An exposed patch of β-strands poses an awkward chemical problem: backbone groups that need hydrogen bonds lie among greasy side chains and flexible lysines, and a binder has to accommodate them all. That was the site here, on a CarD family transcriptional regulator from Eubacteriales (possibly a single domain of it), and the binder was a nanobody. Nothing was measured: the structures were predicted, and each effect came from comparing the computed interfaces.

Target: MFEKKEIIYSETLGVCQVAELTRLGAKNGEQVLYYGLKSIADKKKVSYIPVDHHQVLLRPLITYEQAKELAENPPENMTDLQREEVEYVLARGQKA

Starting nanobody: QVQLVESGGGLVQAGGSLRLSCAVSGRLSSNNAVGWFRQAPGKEREFVATIMWSDGVTLYADSVKGRFTISRDTAKNMVFLQMNSLKIEDTALYYCAVDSRGTLSLDPSEEGYDYWGQGTQVTVSS

Predicted starting complex, target first:
């Protein structure tokens, strides 16, 4: 369960922030809990994903050490969003 | 493969109403969301409304909230946009779009939605 303001990785948005956790009304009257996700790279890219049973992979960001390894030894199938994640994590770690 | 055909556009006076339809050919599942987007001349495409196919959860852009209603008819494989209290700034080409990833996306790009229709023109006159 991710928290509001947490920075995470989405396989469709890349590095994004949990902008809100909100309950949205379904047609049957049930209230369904959703993450509201906003891309860090492009503020226009916003999506809402159910907290439970979502098909889109959501996970914590990789660590600084993992980012260093990926930058040095990039796999062949690394996506643009994964490259952006590596760059994001490395940039933040440089200020340590 | 999913194909989308929008209809119901036209010329209407400010304060009037229109109902847009989106006929979806192909199978929709519990993992689909259907959205409406619009693009005015010289402007970028913008989000209007989206609905989750399975449970009917909806989201609206702030600019249309309270005036527009998105709905679906699962038996007819159709999505509708009821537009009330139309304003001159609602003039645009309106697109229907389908996402297959189980998300309610506000992203107006092909990265937000997998399939797009050709659009139907709505023109609001004073």
């Amino acid at each position: 369960m991710f928290e509001k303001k947490e920075i995470i990785y989405s396989e469709t948005l890349g590095v994004c922030q949990v902008a809100e956790l909100t309950r949205l009304g379904a047609k049957n009257g049930e209230q369904v809990l959703y993450y509201g996700l906003k891309s860090i790279a492009d503020k226009k890219k916003v999506s809402y994903i159910p907290v439970d049973h979502h098909q889109v992979l959501l996970r914590p960001l990789i660590t600084y050490e993992q980012a260093k390894e990926l930058a040095e030894n990039p796999p062949e199938n690394m996506t643009d969003l994964q490259r952006e994640e590596v760059e994001y994590v490395l940039a933040r770690g440089q200020k340590a | 493969q999913v194909q989308l055909v929008e209809s119901g556009g036209g010329l209407v006076q400010a304060g009037g109403s229109l109902r847009l339809s989106c006929a979806v050919s192909g199978r929709l599942s519990s993992n689909n969301a259907v959205g409406w987007f619009r693009q005015a001349p010289g402007k970028e495409r913008e989000f209007v409304a989206t609905i989750m196919w399975s449970d009917g959860v909806t989201l609206y852009a702030d600019s249309v909230k309270g005036r527009f209603t998105i709905s679906r008819d699962t038996a007819k494989n159709m999505v509708f946009l009821q537009m009330n209290s139309l304003k001159i700034e609602d003039t645009a080409l309106y697109y229907c779009a389908v996402d297959s990833r189980g998300t309610l996306s506000l992203d107006p790009s092909e990265e937000g939605y997998d399939y797009w229709g050709q659009g139907t023109q709505v023109t609001v006159s004073s």

Numbering is sequential along each chain, with no antibody scheme, and residues are the nanobody's unless marked as the target's. Each mutant was made from the parent, meaning the best design up to that point.

## L106I

L106 in CDR3 made a backbone hydrogen bond with target V46 and packed against target V46 and Y48. With isoleucine there, predicted affinity fell sharply. The hydrogen bond survived, but the target Y48 contact disappeared and CDR2 packing was rearranged. Branching closer to the backbone probably left the side chain unable to reach the ring.

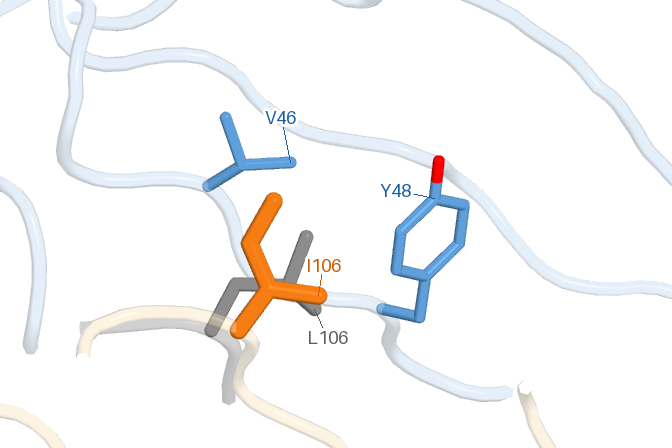
L106I beside target V46 and Y48, with the old side chain gray, the new one orange and target residues blue. Throughout, dashed lines are the polar contacts of just the one model drawn; the discussion ignores those that don't recur across predictions.

## D55F

In CDR2, D55 rested on target A26 and paired its backbone with target K27. Phenylalanine was predicted to be very harmful. The nanobody could no longer be placed confidently, perhaps because a bulky ring did not suit this loop.

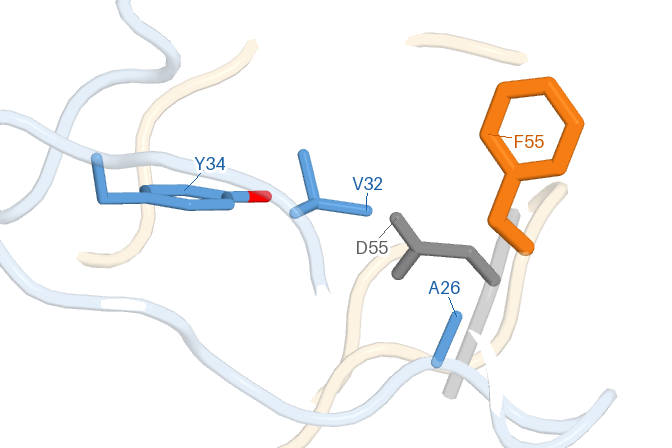
D55F with target A26, V32 and Y34.

## D55L and E111I

Two acids became hydrophobic: D55, next to target A26 and K27, and CDR3's E111, which formed a salt bridge with target K45. This mutant was a far poorer predicted binder. It gave no reliable pose, and although the previous result cast suspicion on position 55, either change could have contributed.

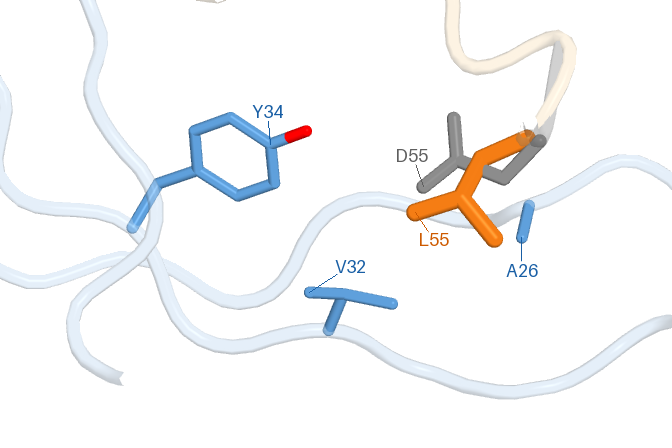
D55L laid onto the parent's pose, near target A26, V32 and Y34.

## L59F, G102V and L106D

L59 in CDR2 lay against target L24 and Y48. In CDR3, G102 grazed target P50 and L106 covered target V46 and Y48. Predicted binding was greatly reduced, and the docking became uncertain. Putting a charge on a hydrophobic patch was a plausible cause, though not an isolated one.

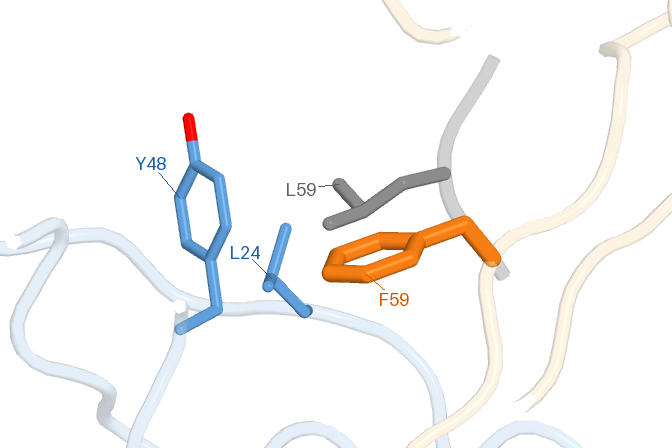
L59F with target L24 and Y48.

## T58S

T58 sat between two CDR2 contact residues without steadily touching the target itself. Serine was predicted to improve binding, and this mutant became the parent. S58 made no steady contact either, so the contacts did not explain the gain.

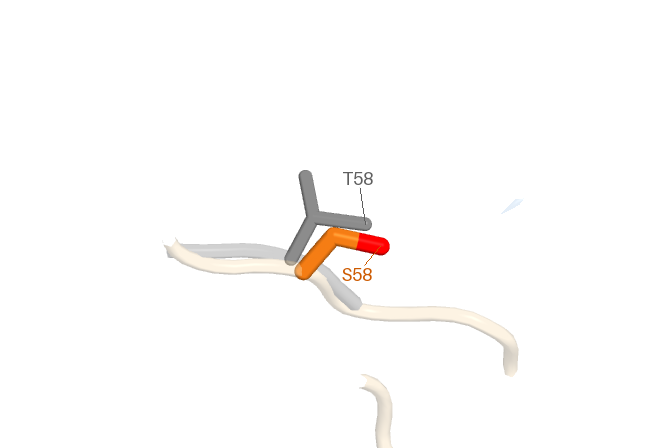
T58S, with no target residue close enough to draw.

## G112L

G112 in CDR3 had no regular partner on the target. Leucine was predicted to impair binding, even though it gained packing on target T12. The loop may have needed glycine's backbone freedom more than the added contact.

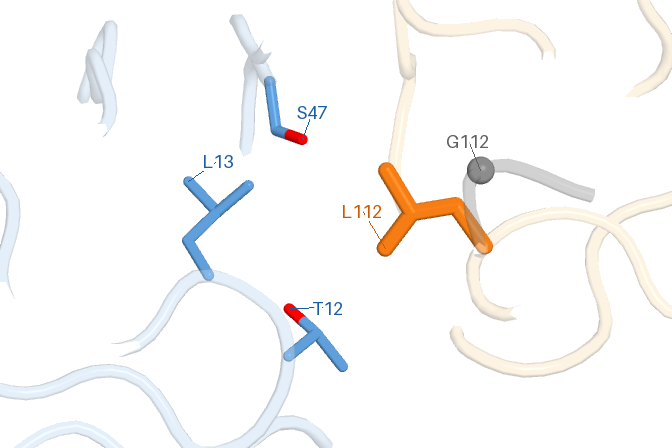
G112L with target T12, L13 and S47.

## G102L and D107M

Within CDR3, G102 brushed target P50 and D107 leaned on target K45. Predicted affinity dropped steeply, and no trustworthy complex emerged. Crowding at 102 or the loss of an acid beside a lysine could have been responsible.

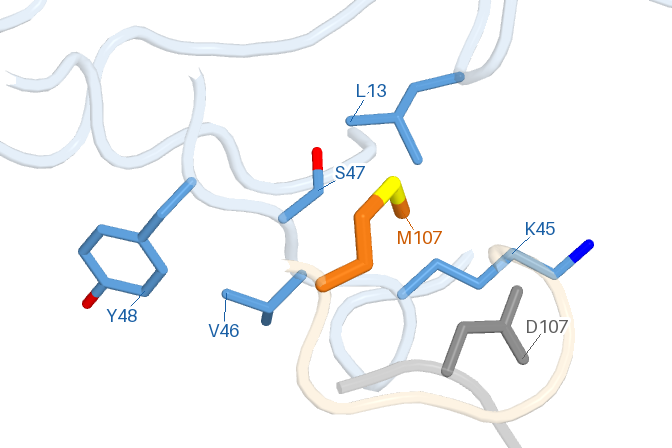
D107M laid onto the parent's pose, near target L13 and K45 through Y48.

## S54G

S54 in CDR2 made no lasting contact with the target. Glycine was predicted to be harmless but no real help, so the parent was kept. G54 also stayed clear of the target, suggesting that the hydroxyl had contributed little.

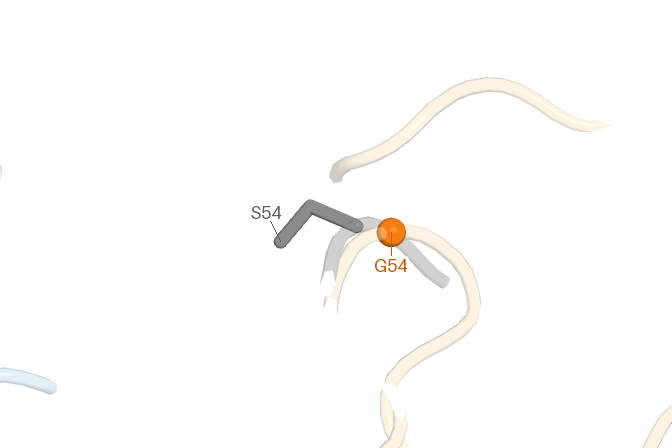
S54G, with no target residue near enough to show.

## D55N and P108G

D55, the neighbour of target A26 and K27, became its amide, while CDR3's P108, which had no steady contact, became glycine. The pair was predicted to be strongly harmful, leaving the pose unresolved. Asparagine is about the size of aspartate, so the charge may have mattered, but removing proline could also have loosened CDR3.

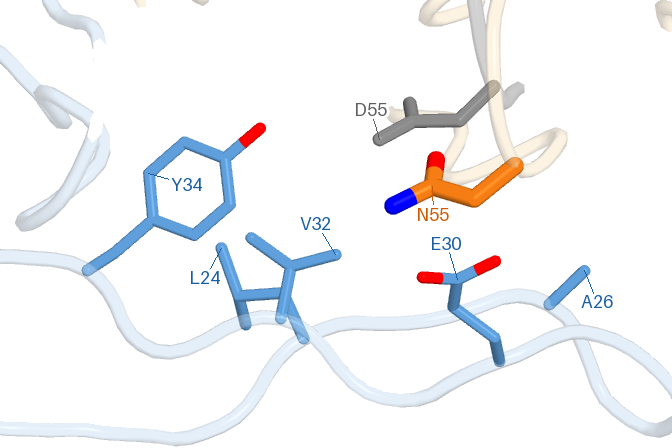
D55N with target L24, A26, E30, V32 and Y34.

## E111N

This change removed the acid that paired with target K45. Predicted binding was essentially unchanged, and the parent stayed. N111 only skimmed the lysine, so the salt bridge appeared dispensable, as solvent-exposed ones often are.

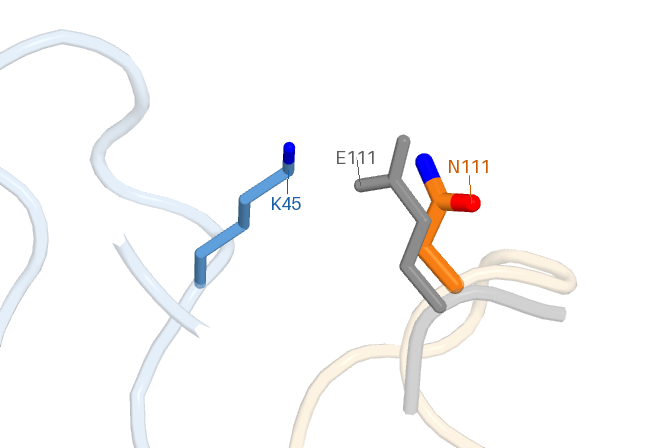
E111N beside target K45.

## L59T and T103M

L59 had packed on target L24 and Y48, and CDR3's T103 on target I49. The result was a much poorer predicted binder with no dependable pose. Threonine may have covered too little hydrophobic surface at 59, or methionine may have been too long at 103.

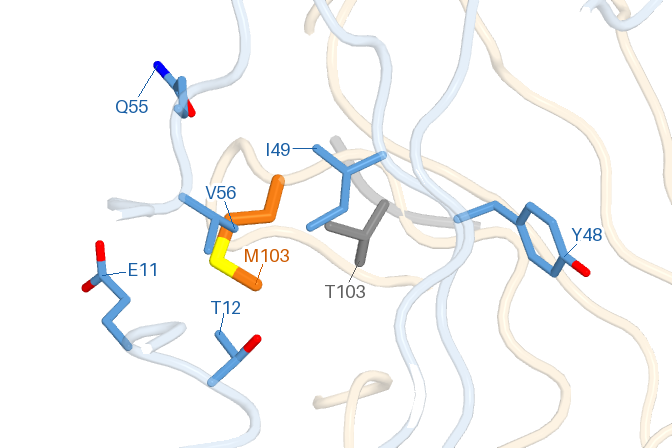
T103M laid onto the parent's pose, with target residues including Y48, I49 and V56.

## G56S and T103G

G56 in CDR2 lightly touched target G25 and K27, while T103 sat on target I49. Together the changes were predicted to impair binding severely. S56 packed against target K27, but G103 hardly reached target Y48 and I49. Lost packing at 103 was a likely cost, although serine might also have strained CDR2.

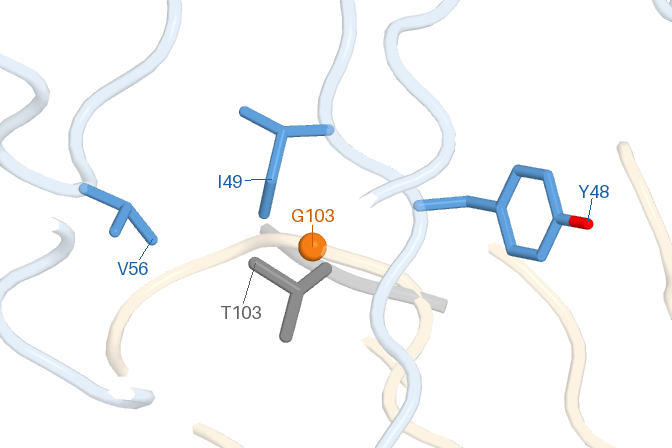
T103G with target Y48, I49 and V56.

## V57T and S105T

V57 in CDR2 nestled among target L24, A26 and Y34, and S105 in CDR3 just reached target V46 and S47. Predicted affinity rose, and both changes joined T58S in the parent.

T105 hydrogen-bonded to the backbone of target V46, and both hydrogen-bonded to and packed on target S47. T57 now lay on target L24 and G25, while D55 lost its hold on target A26 and K27. The CDR3 gains may have outweighed the CDR2 losses, but neither change was tested alone.

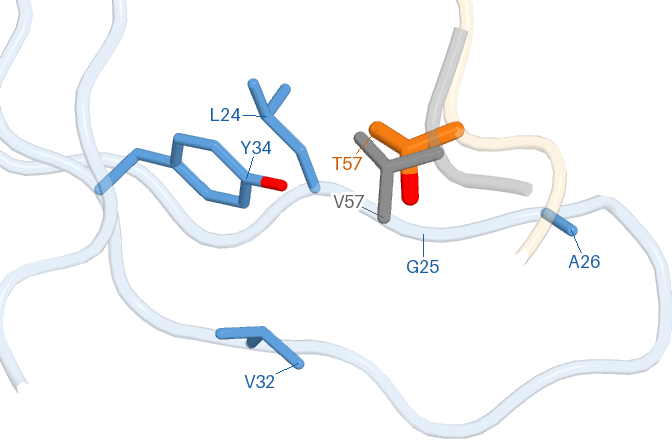
V57T with target L24, G25, A26, V32 and Y34.

## T103I and D107E

T103 contacted target I49, and D107 contacted target K45. Enlarging both greatly reduced predicted binding. The nanobody shifted, with I103 landing on target V56 and E107 hydrogen-bonding to target S47. S58 gained a backbone bond with target G25, but framework E44 lost its salt bridge to target K44, and N31 its packing on target Q55. The longer acid may have drawn CDR3 out of position.

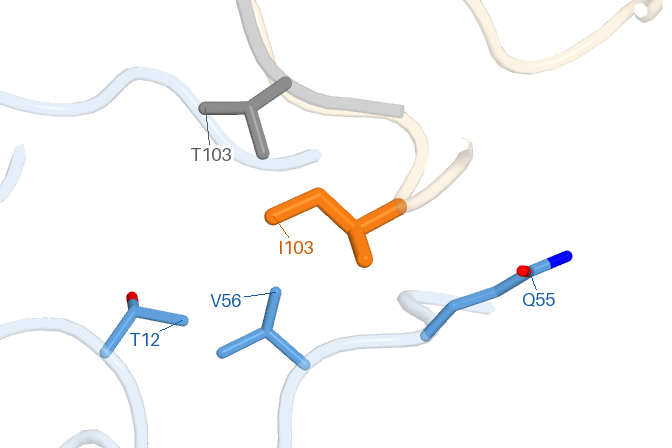
T103I near target T12, Q55 and V56, with the parent laid onto the new pose.

## L106I and D107K

L106 spanned target V46 and Y48, next to D107 on target K45. This combination was predicted to be very harmful. In a shifted pose, the backbone bond from 106 moved from target V46 to Y48, and K107 only grazed target V46 and S47. R101 came off target T12, and T103 off target I49. Isoleucine had already been costly alone, and repulsion between lysines probably added to the damage.

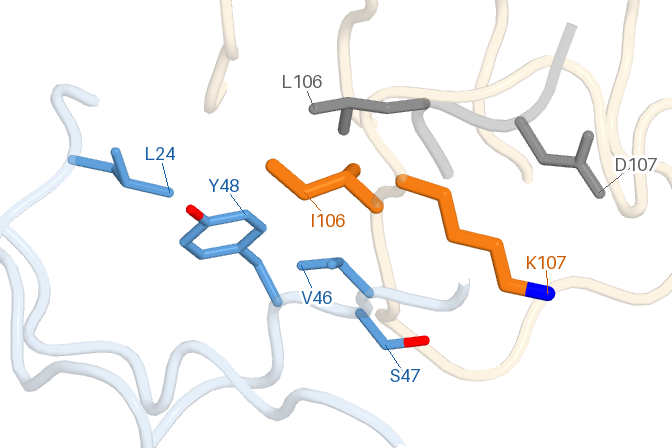
L106I and D107K near target L24, V46, S47 and Y48, with the parent laid onto the new pose.

## N31L and L59F

N31 in CDR1 hydrogen-bonded to and packed on target Q55, and L59 bridged target L24 and Y48. Predicted affinity fell a long way, and no confident placement remained. Leucine's side chain cannot hydrogen-bond, and phenylalanine may have been too bulky, but the two effects could not be separated.

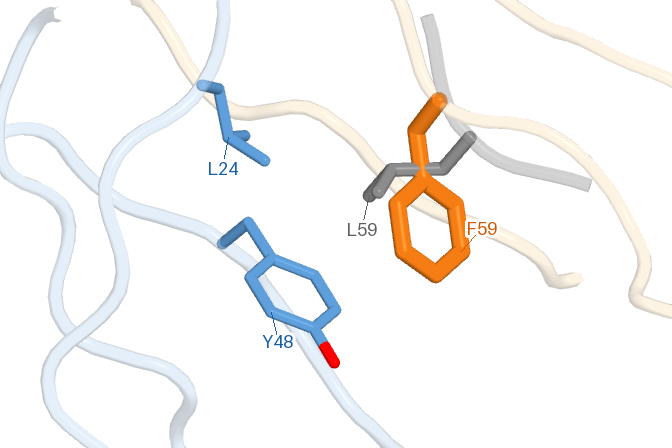
L59F beside target L24 and Y48.

## T57V, T103I and T105S

Three threonines changed: T57 on target L24 and G25, T103 on target I49, and T105, bonded to target V46 and S47. This mutant was a better predicted binder and became the parent.

V57 returned to target L24, A26 and Y34, D55 recovered its contacts, and S105 gave up the hydrogen bonds. I103 packed on target I49. Since two changes were reversions, only T103I distinguished this mutant from the earlier T58S parent, which it had also surpassed. Isoleucine probably supplied more hydrophobic surface while keeping threonine's β-branch. Its poor showing alongside D107E therefore pointed to that partner or to the T57/T105 background.

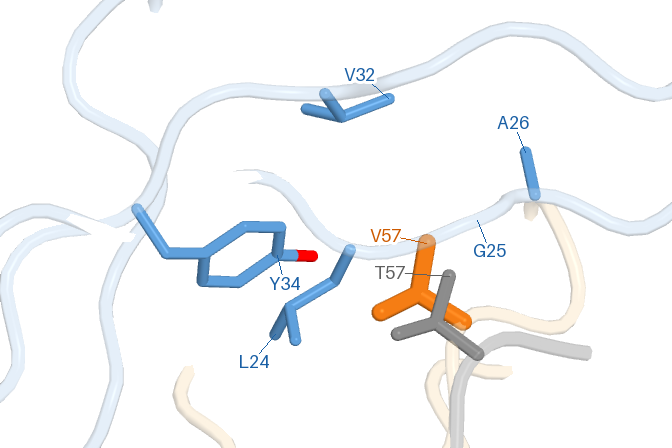
T57V with target L24, G25, A26, V32 and Y34.

## What the predictions favored

That last mutant was the best overall and a far better predicted binder than the start, with just two net changes, T58S and T103I.

Final nanobody: QVQLVESGGGLVQAGGSLRLSCAVSGRLSSNNAVGWFRQAPGKEREFVATIMWSDGVSLYADSVKGRFTISRDTAKNMVFLQMNSLKIEDTALYYCAVDSRGILSLDPSEEGYDYWGQGTQVTVSS

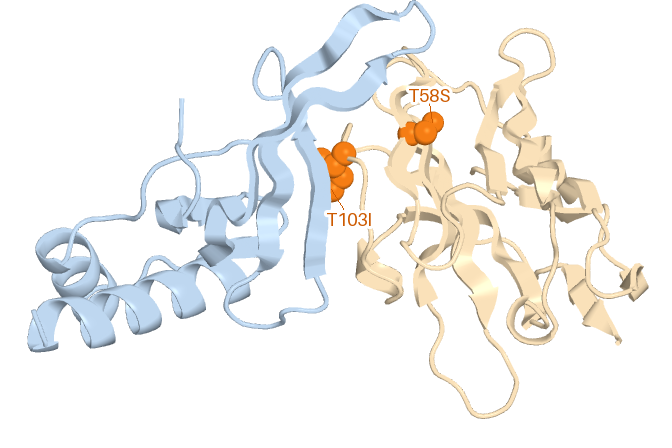
The final complex, with the target pale blue, the nanobody pale orange and the changed side chains, S58 and I103, as orange spheres.

The predictions favored backbone pairing flanked by closely fitted aliphatic side chains. L104 and L106 bonded to the backbones of target Y48 and V46, and D55 to that of target K27. Around them, the preferred residues were leucine at 106, isoleucine at 103 against target I49, and V57 and L59 around target L24. At the polar rim, the best design kept N31 by target Q55, E44 by target K44 and D107 by target K45, though none was tested alone. The charge at 111 was optional, and serine was preferred at 58.

The predictions argued against isoleucine at 106, phenylalanine at 55 and leucine at 112. Less certainly, because the changes came in combinations, they also disfavored other replacements of D55, replacing L59 or D107, and adding bulk at G102.